How does a binder grip a surface where oily side chains sit among charged and polar ones? This site, on a metazoan RNA polymerase Rpb4/RPC9 core domain-containing protein, is made of helices and a neighbouring loop. A nanobody has to cover its greasy parts while leaving the polar groups with partners or access to water.

The target sequence is: MAAKPEAEELQEDATELRFGKDFDTADALLVSEVKMLLEHRKAQHESQDDDQDLSEVFTKTLDYCQTFSKYNSRETISAIRGALQKHKLHKFEVACLANLAPADADEAKTLLPSLQGRFDDLELNELLDDIRTHMNYQY

The starting nanobody is: QVQLVESGGGLVQPGGRLRLSCAASGFPFYLYSMQWYRQSPGTERELVAAIRPFTGRTDYGDSVKGRFTISRDNAKTTVYLEMNSLKPEDTATYYCSADPLGDSYWGRGTQVTVSS

Folding the sequences together gives this model.
Amino acid sequence: MAAKPEAEELQEDATELRFGKDFDTADALLVSEVKMLLEHRKAQHESQDDDQDLSEVFTKTLDYCQTFSKYNSRETISAIRGALQKHKLHKFEVACLANLAPADADEAKTLLPSLQGRFDDLELNELLDDIRTHMNYQY
Amino acid sequence: QVQLVESGGGLVQPGGRLRLSCAASGFPFYLYSMQWYRQSPGTERELVAAIRPFTGRTDYGDSVKGRFTISRDNAKTTVYLEMNSLKPEDTATYYCSADPLGDSYWGRGTQVTVSS
């Protein structure tokens, strides 16, 4: 006789910013930040006398991050996070906005429905302009 | 040649304050989570506070919440622990730790004694 499971309200819904408890306790990192971490781990691995190859998942993840990273330096990344901290954003929204860098408020709301009704277009375009400014003045 | 060098420990009266520092070198500090641990003789080492890279998110042990504050300065490659409202049970050796994706690094510790 199988035990009846407790009723759960753990349906994830990014539109409503509802996530599982593992995500709620974790950081949401930018692709560029993940790139820096994985590059450091790769460098450590290469400097060791170690026969083990890095896993296929590690290698594919690093390749993805190197391909889609938008920010070249820790200073740029720090400036982006600083600019976004001025606004009442969920960590999921911060990471998505920085990673996607939408062109305007309409695109941002399309990509991130959770923003709808929480920001006027002026505020949203201001933060997007801040992101683009830091991105365009980096090398 | 990773180094983590703690300082700022000492003898202080109950209710007092101390500020611990941990100067780091030999690794890309800004990529690492930094932690303070403490250990009294005859006990296991316990986490006091942690601060993550990038986001600066902090976590605290239950016994120190509201009294201790961890912070980091990436430019100085230094992590701090502000300790307020100190109690005799806070008496311990405090260790700085750094933890990325693999190996952890540890300092030698600094003694904090809270006594009348």
């Amino acid at each position: 006789m199988a035990a009846k499971p407790e009723a759960e309200e753990l349906q994830e819904d990014a539109t409503e910013l509802r996530f599982g408890k593992d995500f709620d306790t974790a950081d949401a990192l930018l692709v560029s930040e993940v790139k820096m971490l994985l590059e450091h781990r790769k460098a450590q691995h290469e400097s060791q006398d170690d026969d083990q190859d890095l896993s296929e998942v590690f290698t594919k993840t690093l390749d993805y991050c190197q391909t889609f990273s938008k920010y070249n330096s820790r200073e740029t990344i720090s400036a982006i996070r600083g600019a976004l901290q001025k606004h009442k954003l969920h960590k999921f929204e911060v990471a998505c906005l920085a990673n996607l860098a939408p062109a305007d408020a309409d695109e941002a709301k399309t990509l991130l429905p959770s923003l709808q009704g929480r920001f006027d277009d002026l505020e949203l375009n201001e933060l997007l302009d801040d992101i683009r400014t830091h991105m365009n003045y980096q090398y | 040649q990773v180094q983590l060098v703690e300082s700022g420990g000492g003898l202080v009266q109950p209710g007092g304050r101390l500020r611990l520092s941990c100067a780091a070198s030999g690794f890309p500090f800004y990529l690492y989570s930094m932690q303070w641990y403490r250990q009294s003789p005859g006990t296991e080492r316990e986490l006091v506070a942690a601060i993550r890279p990038f986001t600066g998110r902090t976590d605290y042990g239950d016994s120190v919440k509201g009294r201790f504050t961890i912070s980091r300065d990436n430019a100085k490659t230094t992590v701090y622990l502000e300790m307020n409202s100190l109690k005799p049970e806070d008496t311990a050796t405090y260790y700085c730790s750094a933890d990325p994706l693999g190996d952890s690094y540890w300092g030698r510790g600094t003694q904090v004694t809270v006594s009348s």

Residues are numbered sequentially along each chain, not by an antibody scheme. All structures and effects here are computed predictions for the interface, not measurements. Each candidate is compared with the parent, the best design up to that point.

What does L101A do in the binder's CDR3, where Leu101 rests against the target's Leu37 and Arg41?

Result: Predicted binding is reduced, and the candidate has no reliable docking position. Alanine is probably too short to cover Leu37 or the hydrocarbon stem of Arg41. The starting design remains the parent.

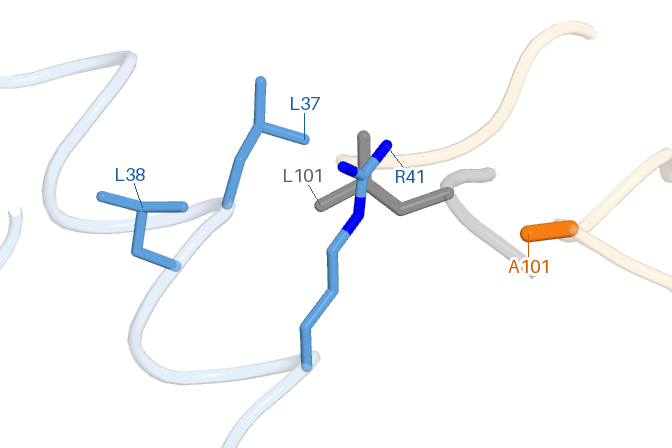
L101A near the target's Leu37, Leu38 and Arg41, with the old side chain gray, the new one orange and target residues blue. Only one of the repeated predictions is pictured each time, with dashes for its possible hydrogen bonds; some don't hold up in repeat predictions, and the text doesn't count them.

What about L101M, which puts a flexible methionine in place of that same leucine beside Leu37 and Arg41?

Result: Predicted binding is essentially unchanged, so the parent stays. Met101 lies against Arg41 but no longer Leu37. A sizeable nonpolar side chain seems to be enough here, whatever its exact shape.

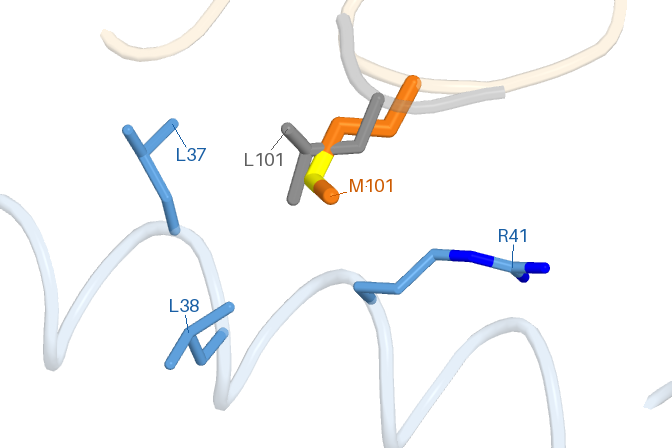
L101M with the target's Leu37, Leu38 and Arg41.

How does G56Y fare, given that the binder's Gly56, in CDR2, has no lasting contact with the target?

Result: The candidate is expected to be a stronger binder and becomes the parent. Tyr56 makes no lasting contact either, although the binder's Tyr105 gains a hydrogen bond to the target's Gln44. Replacing a flexible glycine may settle the loop, but the contacts at position 56 do not explain the gain.

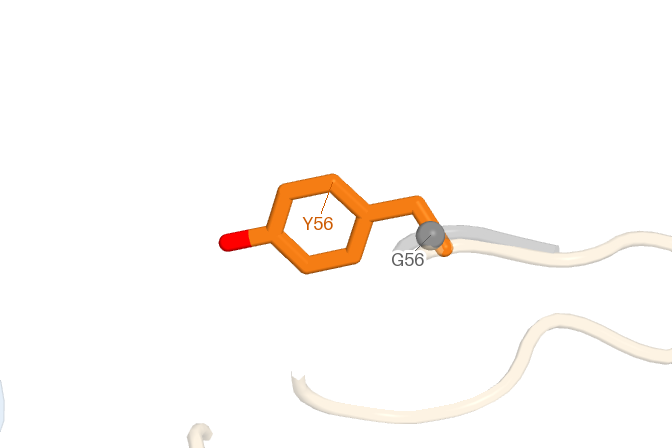
G56Y, with no target residue close enough to be drawn.

What happens with F54K in CDR2, where the binder's Phe54 sits against the target's Glu33, Met36 and Leu37?

Result: Predicted affinity decreases sharply, no dependable pose emerges, and the swap is dropped. Lysine could in principle pair with Glu33, but it probably cannot replace a broad ring over the greasy Met36 and Leu37.

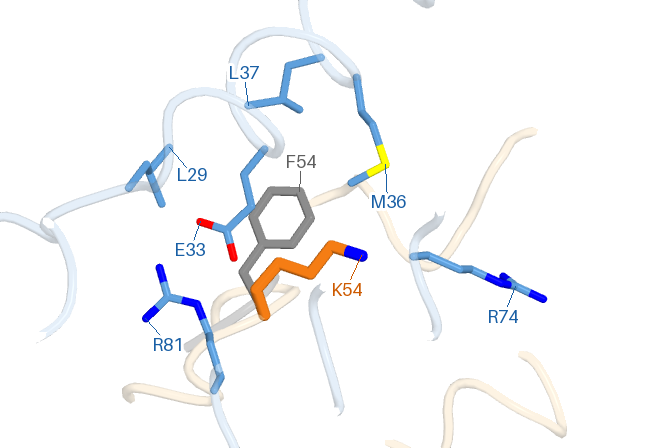
F54K laid onto the parent's pose, with target residues including Glu33, Met36 and Leu37.

How do Y30F and R57P work together? The binder's Tyr30, in CDR1, touches the target's Met36 and Arg74. Its Arg57, in CDR2, leans on Thr25, hydrogen-bonds to the backbone of Thr25 and Ala26, and lies near the like-charged Lys91.

Result: The pair ranks far worse, with no trustworthy pose, and is discarded. Phenylalanine lacks only a hydroxyl, whereas proline removes the arginine's hydrogen-bond donors and constrains the backbone. Proline is the likelier cause, though this candidate cannot separate the two.

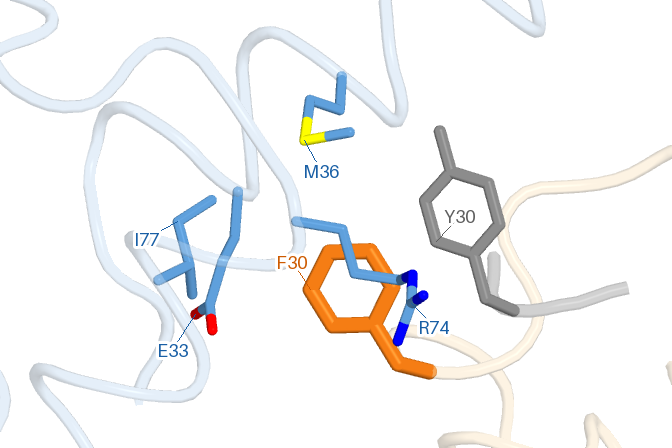
Y30F with the target's Glu33, Met36, Arg74 and Ile77.

What comes of combining Y32F with F54M? The binder's Tyr32, in CDR1, lies against the target's His40 and hydrogen-bonds to it and to Gln44, while Phe54 covers Glu33, Met36 and Leu37.

Result: This is expected to be a much weaker binder, and its placement is uncertain. One swap removes a hydrogen-bonding hydroxyl and the other an aromatic ring, so either or both could be responsible. Neither is kept.

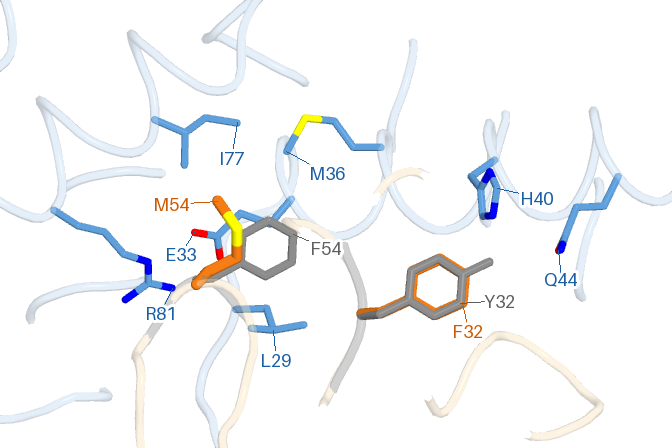
F54M and Y32F laid onto the parent's pose, with target residues including Glu33, Met36, His40 and Gln44.

What is the effect of P28T with T55S? The binder's Pro28, in CDR1, rests on the target's His40, and Thr55, in CDR2, both nestles against Asp27 and hydrogen-bonds to it.

Result: Predicted binding is greatly reduced, and the parent stands. Thr28 only grazes His40. Ser55 keeps the hydrogen bond to Asp27 but loses the close fit, presumably for want of threonine's methyl group. The bond from the binder's Tyr105 to Gln44 also disappears. These small losses may add up.

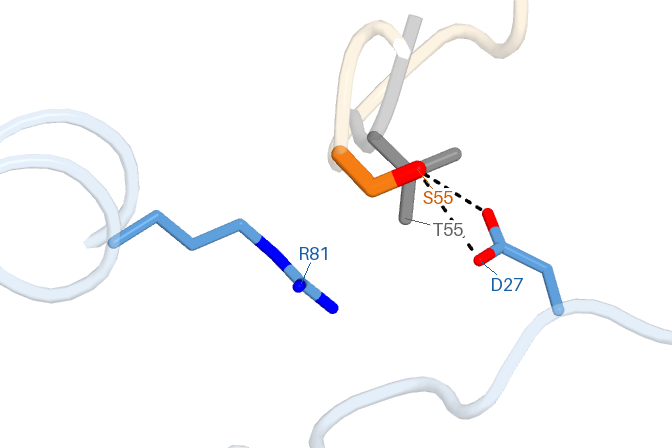
T55S with the target's Asp27 and Arg81.

What does Y32E do, offering a carboxylate where the binder's tyrosine lies on His40 and hydrogen-bonds to His40 and Gln44?

Result: The candidate ranks far worse, has no settled pose and is set aside. Glutamate can accept hydrogen bonds, but it is shorter, charged and has no ring. Polarity alone appears insufficient here.

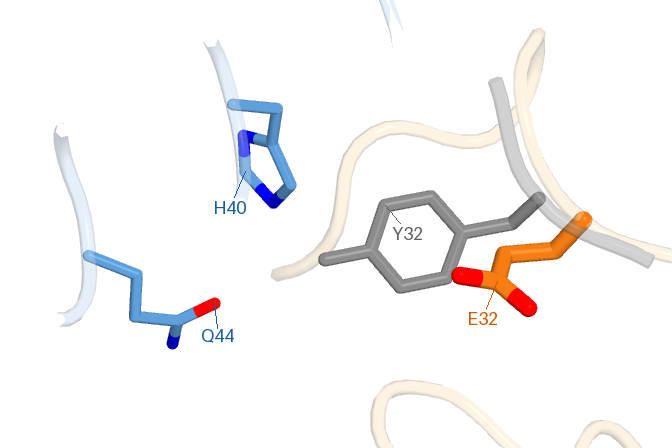
Y32E with the target's His40 and Gln44.

How does the pairing of L31I and R57N behave? The binder's Leu31, in CDR1, touches the target's Met36, Leu37 and His40, and Arg57 reaches the backbone of Thr25 and Ala26.

Result: Predicted affinity stays about level, and neither swap is carried forward. Ile31 keeps the leucine's contacts, as suits a similarly sized hydrophobe. Asn57 hydrogen-bonds to the target's Asp27 instead of the backbone. Both swaps look tolerable, although opposing effects could be cancelling.

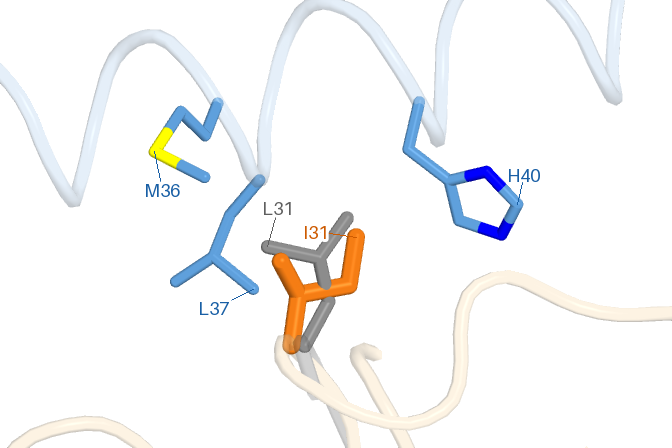
L31I with the target's Met36, Leu37 and His40.

What follows from Y30F together with L101F? The binder's Tyr30 touches Met36 and Arg74, while Leu101 touches Leu37 and hydrogen-bonds through its backbone to Arg41.

Result: The candidate ranks about the same, leaving the parent in place. Phe30 keeps the tyrosine's contacts and Phe101 lies against Leu37 and Arg41, though the binder's Phe54 loses touch with Met36. Position 101 again seems to accept a large hydrophobe. The hydroxyl at position 30 looks dispensable, which points further toward R57P in the earlier pairing.

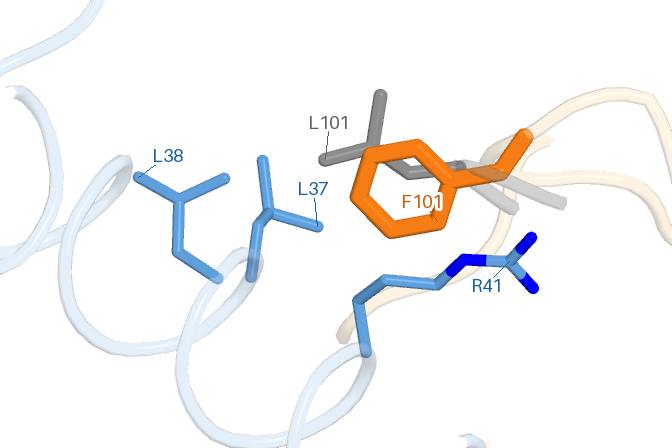
L101F with the target's Leu37, Leu38 and Arg41.

What does P28T do by itself, replacing the binder's proline that rests on His40?

Result: Predicted affinity decreases, and the proline stays. Thr28 again hardly reaches His40. Proline's ring probably supplies both a snug contact and a firm loop shape. The drop is smaller than with T55S alongside, suggesting that the serine carried its own cost.

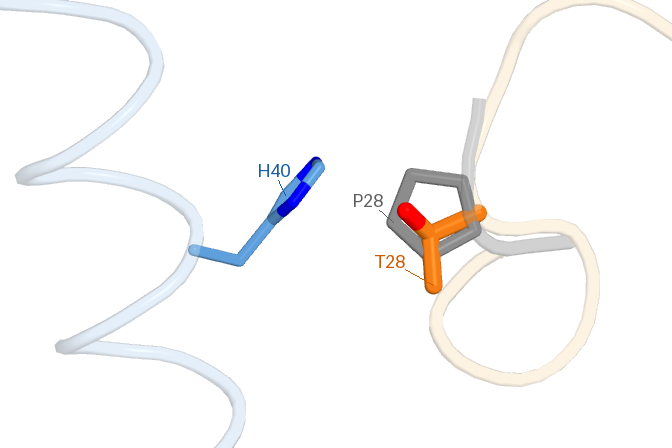
P28T with the target's His40.

And Y32F alone, which removes just the hydroxyl from the binder's tyrosine at His40 and Gln44?

Result: Predicted binding is severely reduced, with no convincing pose, so Tyr32 is retained. The ring is still there, which implicates the lost hydrogen bonding. Taken with the glutamate candidate, this suggests that the position needs both ring and hydroxyl.

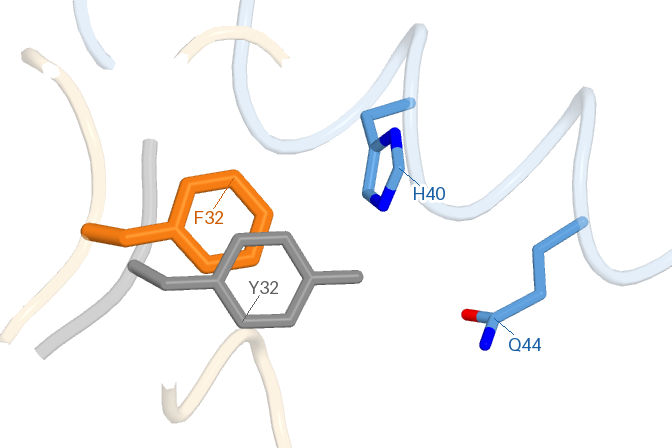
Y32F with the target's His40 and Gln44.

How does F54L fare, with an aliphatic side chain replacing the binder's ring over Glu33, Met36 and Leu37?

Result: It ranks far worse, cannot be placed reliably and is not kept. Leucine is greasy too, so hydrophobicity alone does not seem to suffice. The breadth and flatness of phenylalanine probably matter, and lysine and methionine also lack that shape.

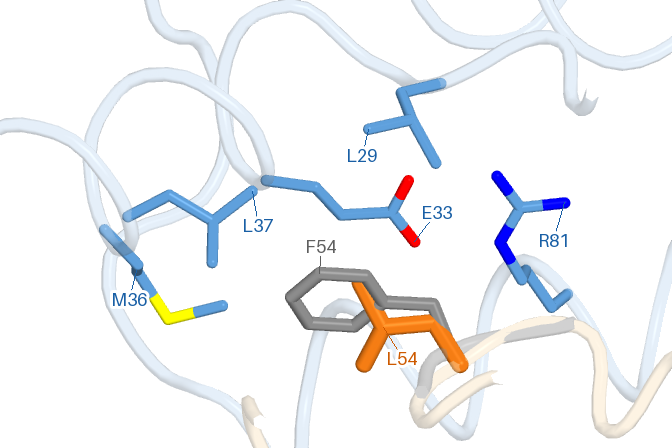
F54L laid onto the parent's pose, with target residues including Leu29, Glu33, Met36 and Leu37.

What happens with P100F in CDR3, where the binder's Pro100 makes no consistent contact with the target?

Result: Predicted affinity increases, and this candidate becomes the parent. Phe100 lies against the target's Leu37, His40, Arg41 and Gln44. Its ring likely covers helix surface that proline left unused, outweighing the loss of the hydrogen bond from the binder's Tyr105 to Gln44.

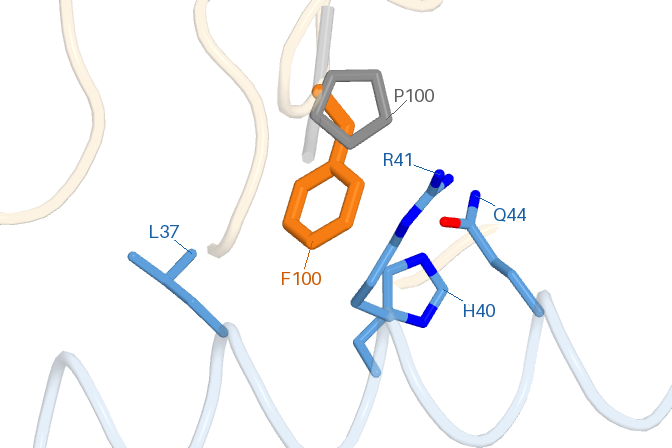
P100F with the target's Leu37, His40, Arg41 and Gln44.

What about D103Y, also in CDR3, where the binder's Asp103 forms a salt bridge with the target's Arg41?

Result: The candidate is expected to be a weaker binder, and Asp103 stays. Tyr103 lies against Arg41 and hydrogen-bonds to it, but these neutral contacts apparently do not make up for the charge pair.

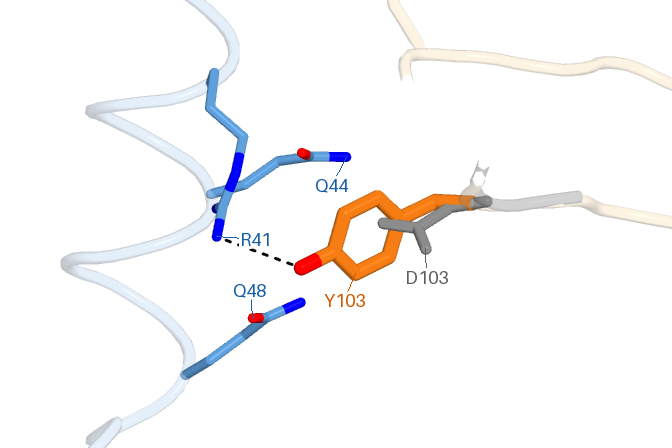
D103Y with the target's Arg41, Gln44 and Gln48.

What does R57K do? In this parent, the binder's Arg57 leans on the target's Thr25 and hydrogen-bonds to its backbone, with Lys91 nearby.

Result: Predicted binding is strongly reduced, and the swap is dropped. Lys57 holds no lasting contact, and the binder shifts on the target. Lysine probably keeps the drawback of a positive charge near Lys91 while losing the hold that arginine's guanidinium has on the backbone.

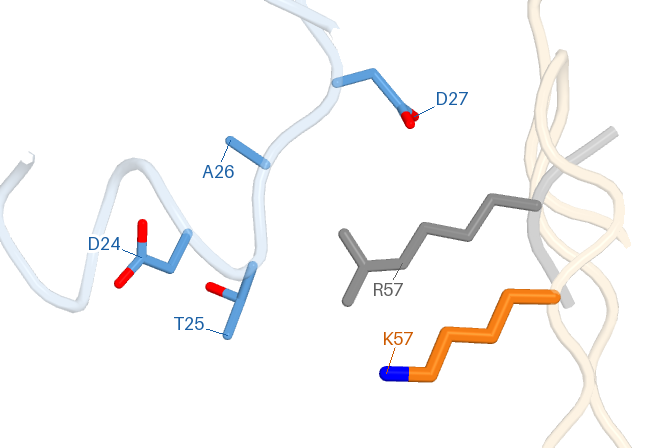
R57K with the target's Asp24, Thr25, Ala26 and Asp27.

How do S33N and R57S act together? The binder's Ser33, in CDR1, has no regular target contact, and Arg57 is again at Thr25, close to Lys91.

Result: Predicted binding is improved, and both swaps are carried forward. Asn33 makes no regular contact either, while Ser57 hydrogen-bonds to the target's Asp27. Gaining that bond and shedding the charge near Lys91 may help. However, asparagine made a similar bond without a net gain, and neither swap here is tested alone, so the credit cannot be assigned.

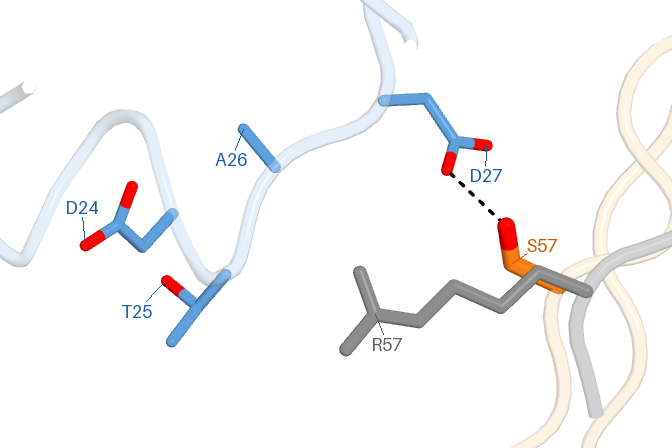
R57S with the target's Asp24, Thr25, Ala26 and Asp27.

Which design is best overall? It is this last candidate, carrying S33N, G56Y, R57S and P100F. It ranks far better than the start, and its predicted interface is of moderate confidence.

Its sequence is: QVQLVESGGGLVQPGGRLRLSCAASGFPFYLYNMQWYRQSPGTERELVAAIRPFTYSTDYGDSVKGRFTISRDNAKTTVYLEMNSLKPEDTATYYCSADFLGDSYWGRGTQVTVSS

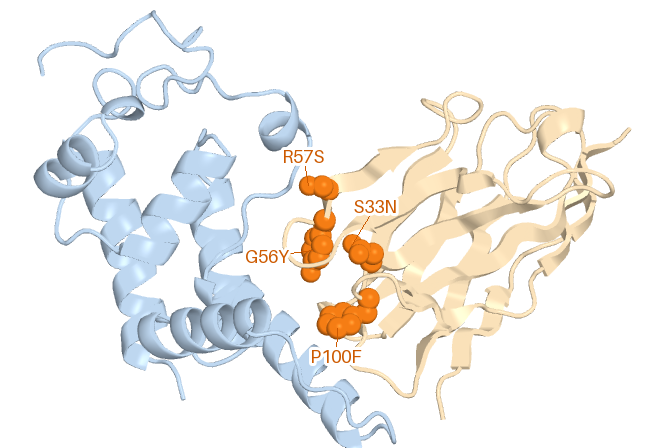
The whole final complex, with the target pale blue, the binder pale orange and side chains that differ from the start shown as orange spheres.

What, then, does this target want from a binder? The predictions favor broad rings on its helical face: the binder's Phe54 over Leu29, Glu33, Met36 and Leu37, and Phe100 over Leu37, His40, Arg41 and Gln44. Around the target's His40, they favor Pro28, leucine or isoleucine at 31, and Tyr32 with its hydroxyl. Binder position 30 accepts either tyrosine or phenylalanine beside Arg74. Near the target's Arg41, a large hydrophobe suits position 101, and aspartate is preferred to tyrosine at 103, although its salt bridge is not evident in the final model.

At the target's loop, Asp27 is the polar anchor, met by a salt bridge from the binder's Arg52 and hydrogen bonds from Thr55 and Ser57. Tyrosine is favored over glycine at 56, for reasons that remain unclear. The predictions argue against shrinking position 101 to alanine, removing the ring at 54, stripping the ring or hydroxyl from 32, and placing threonine at 28 or lysine at 57. Proline at 57 and serine at 55 are also suspect, though each is seen only alongside another swap.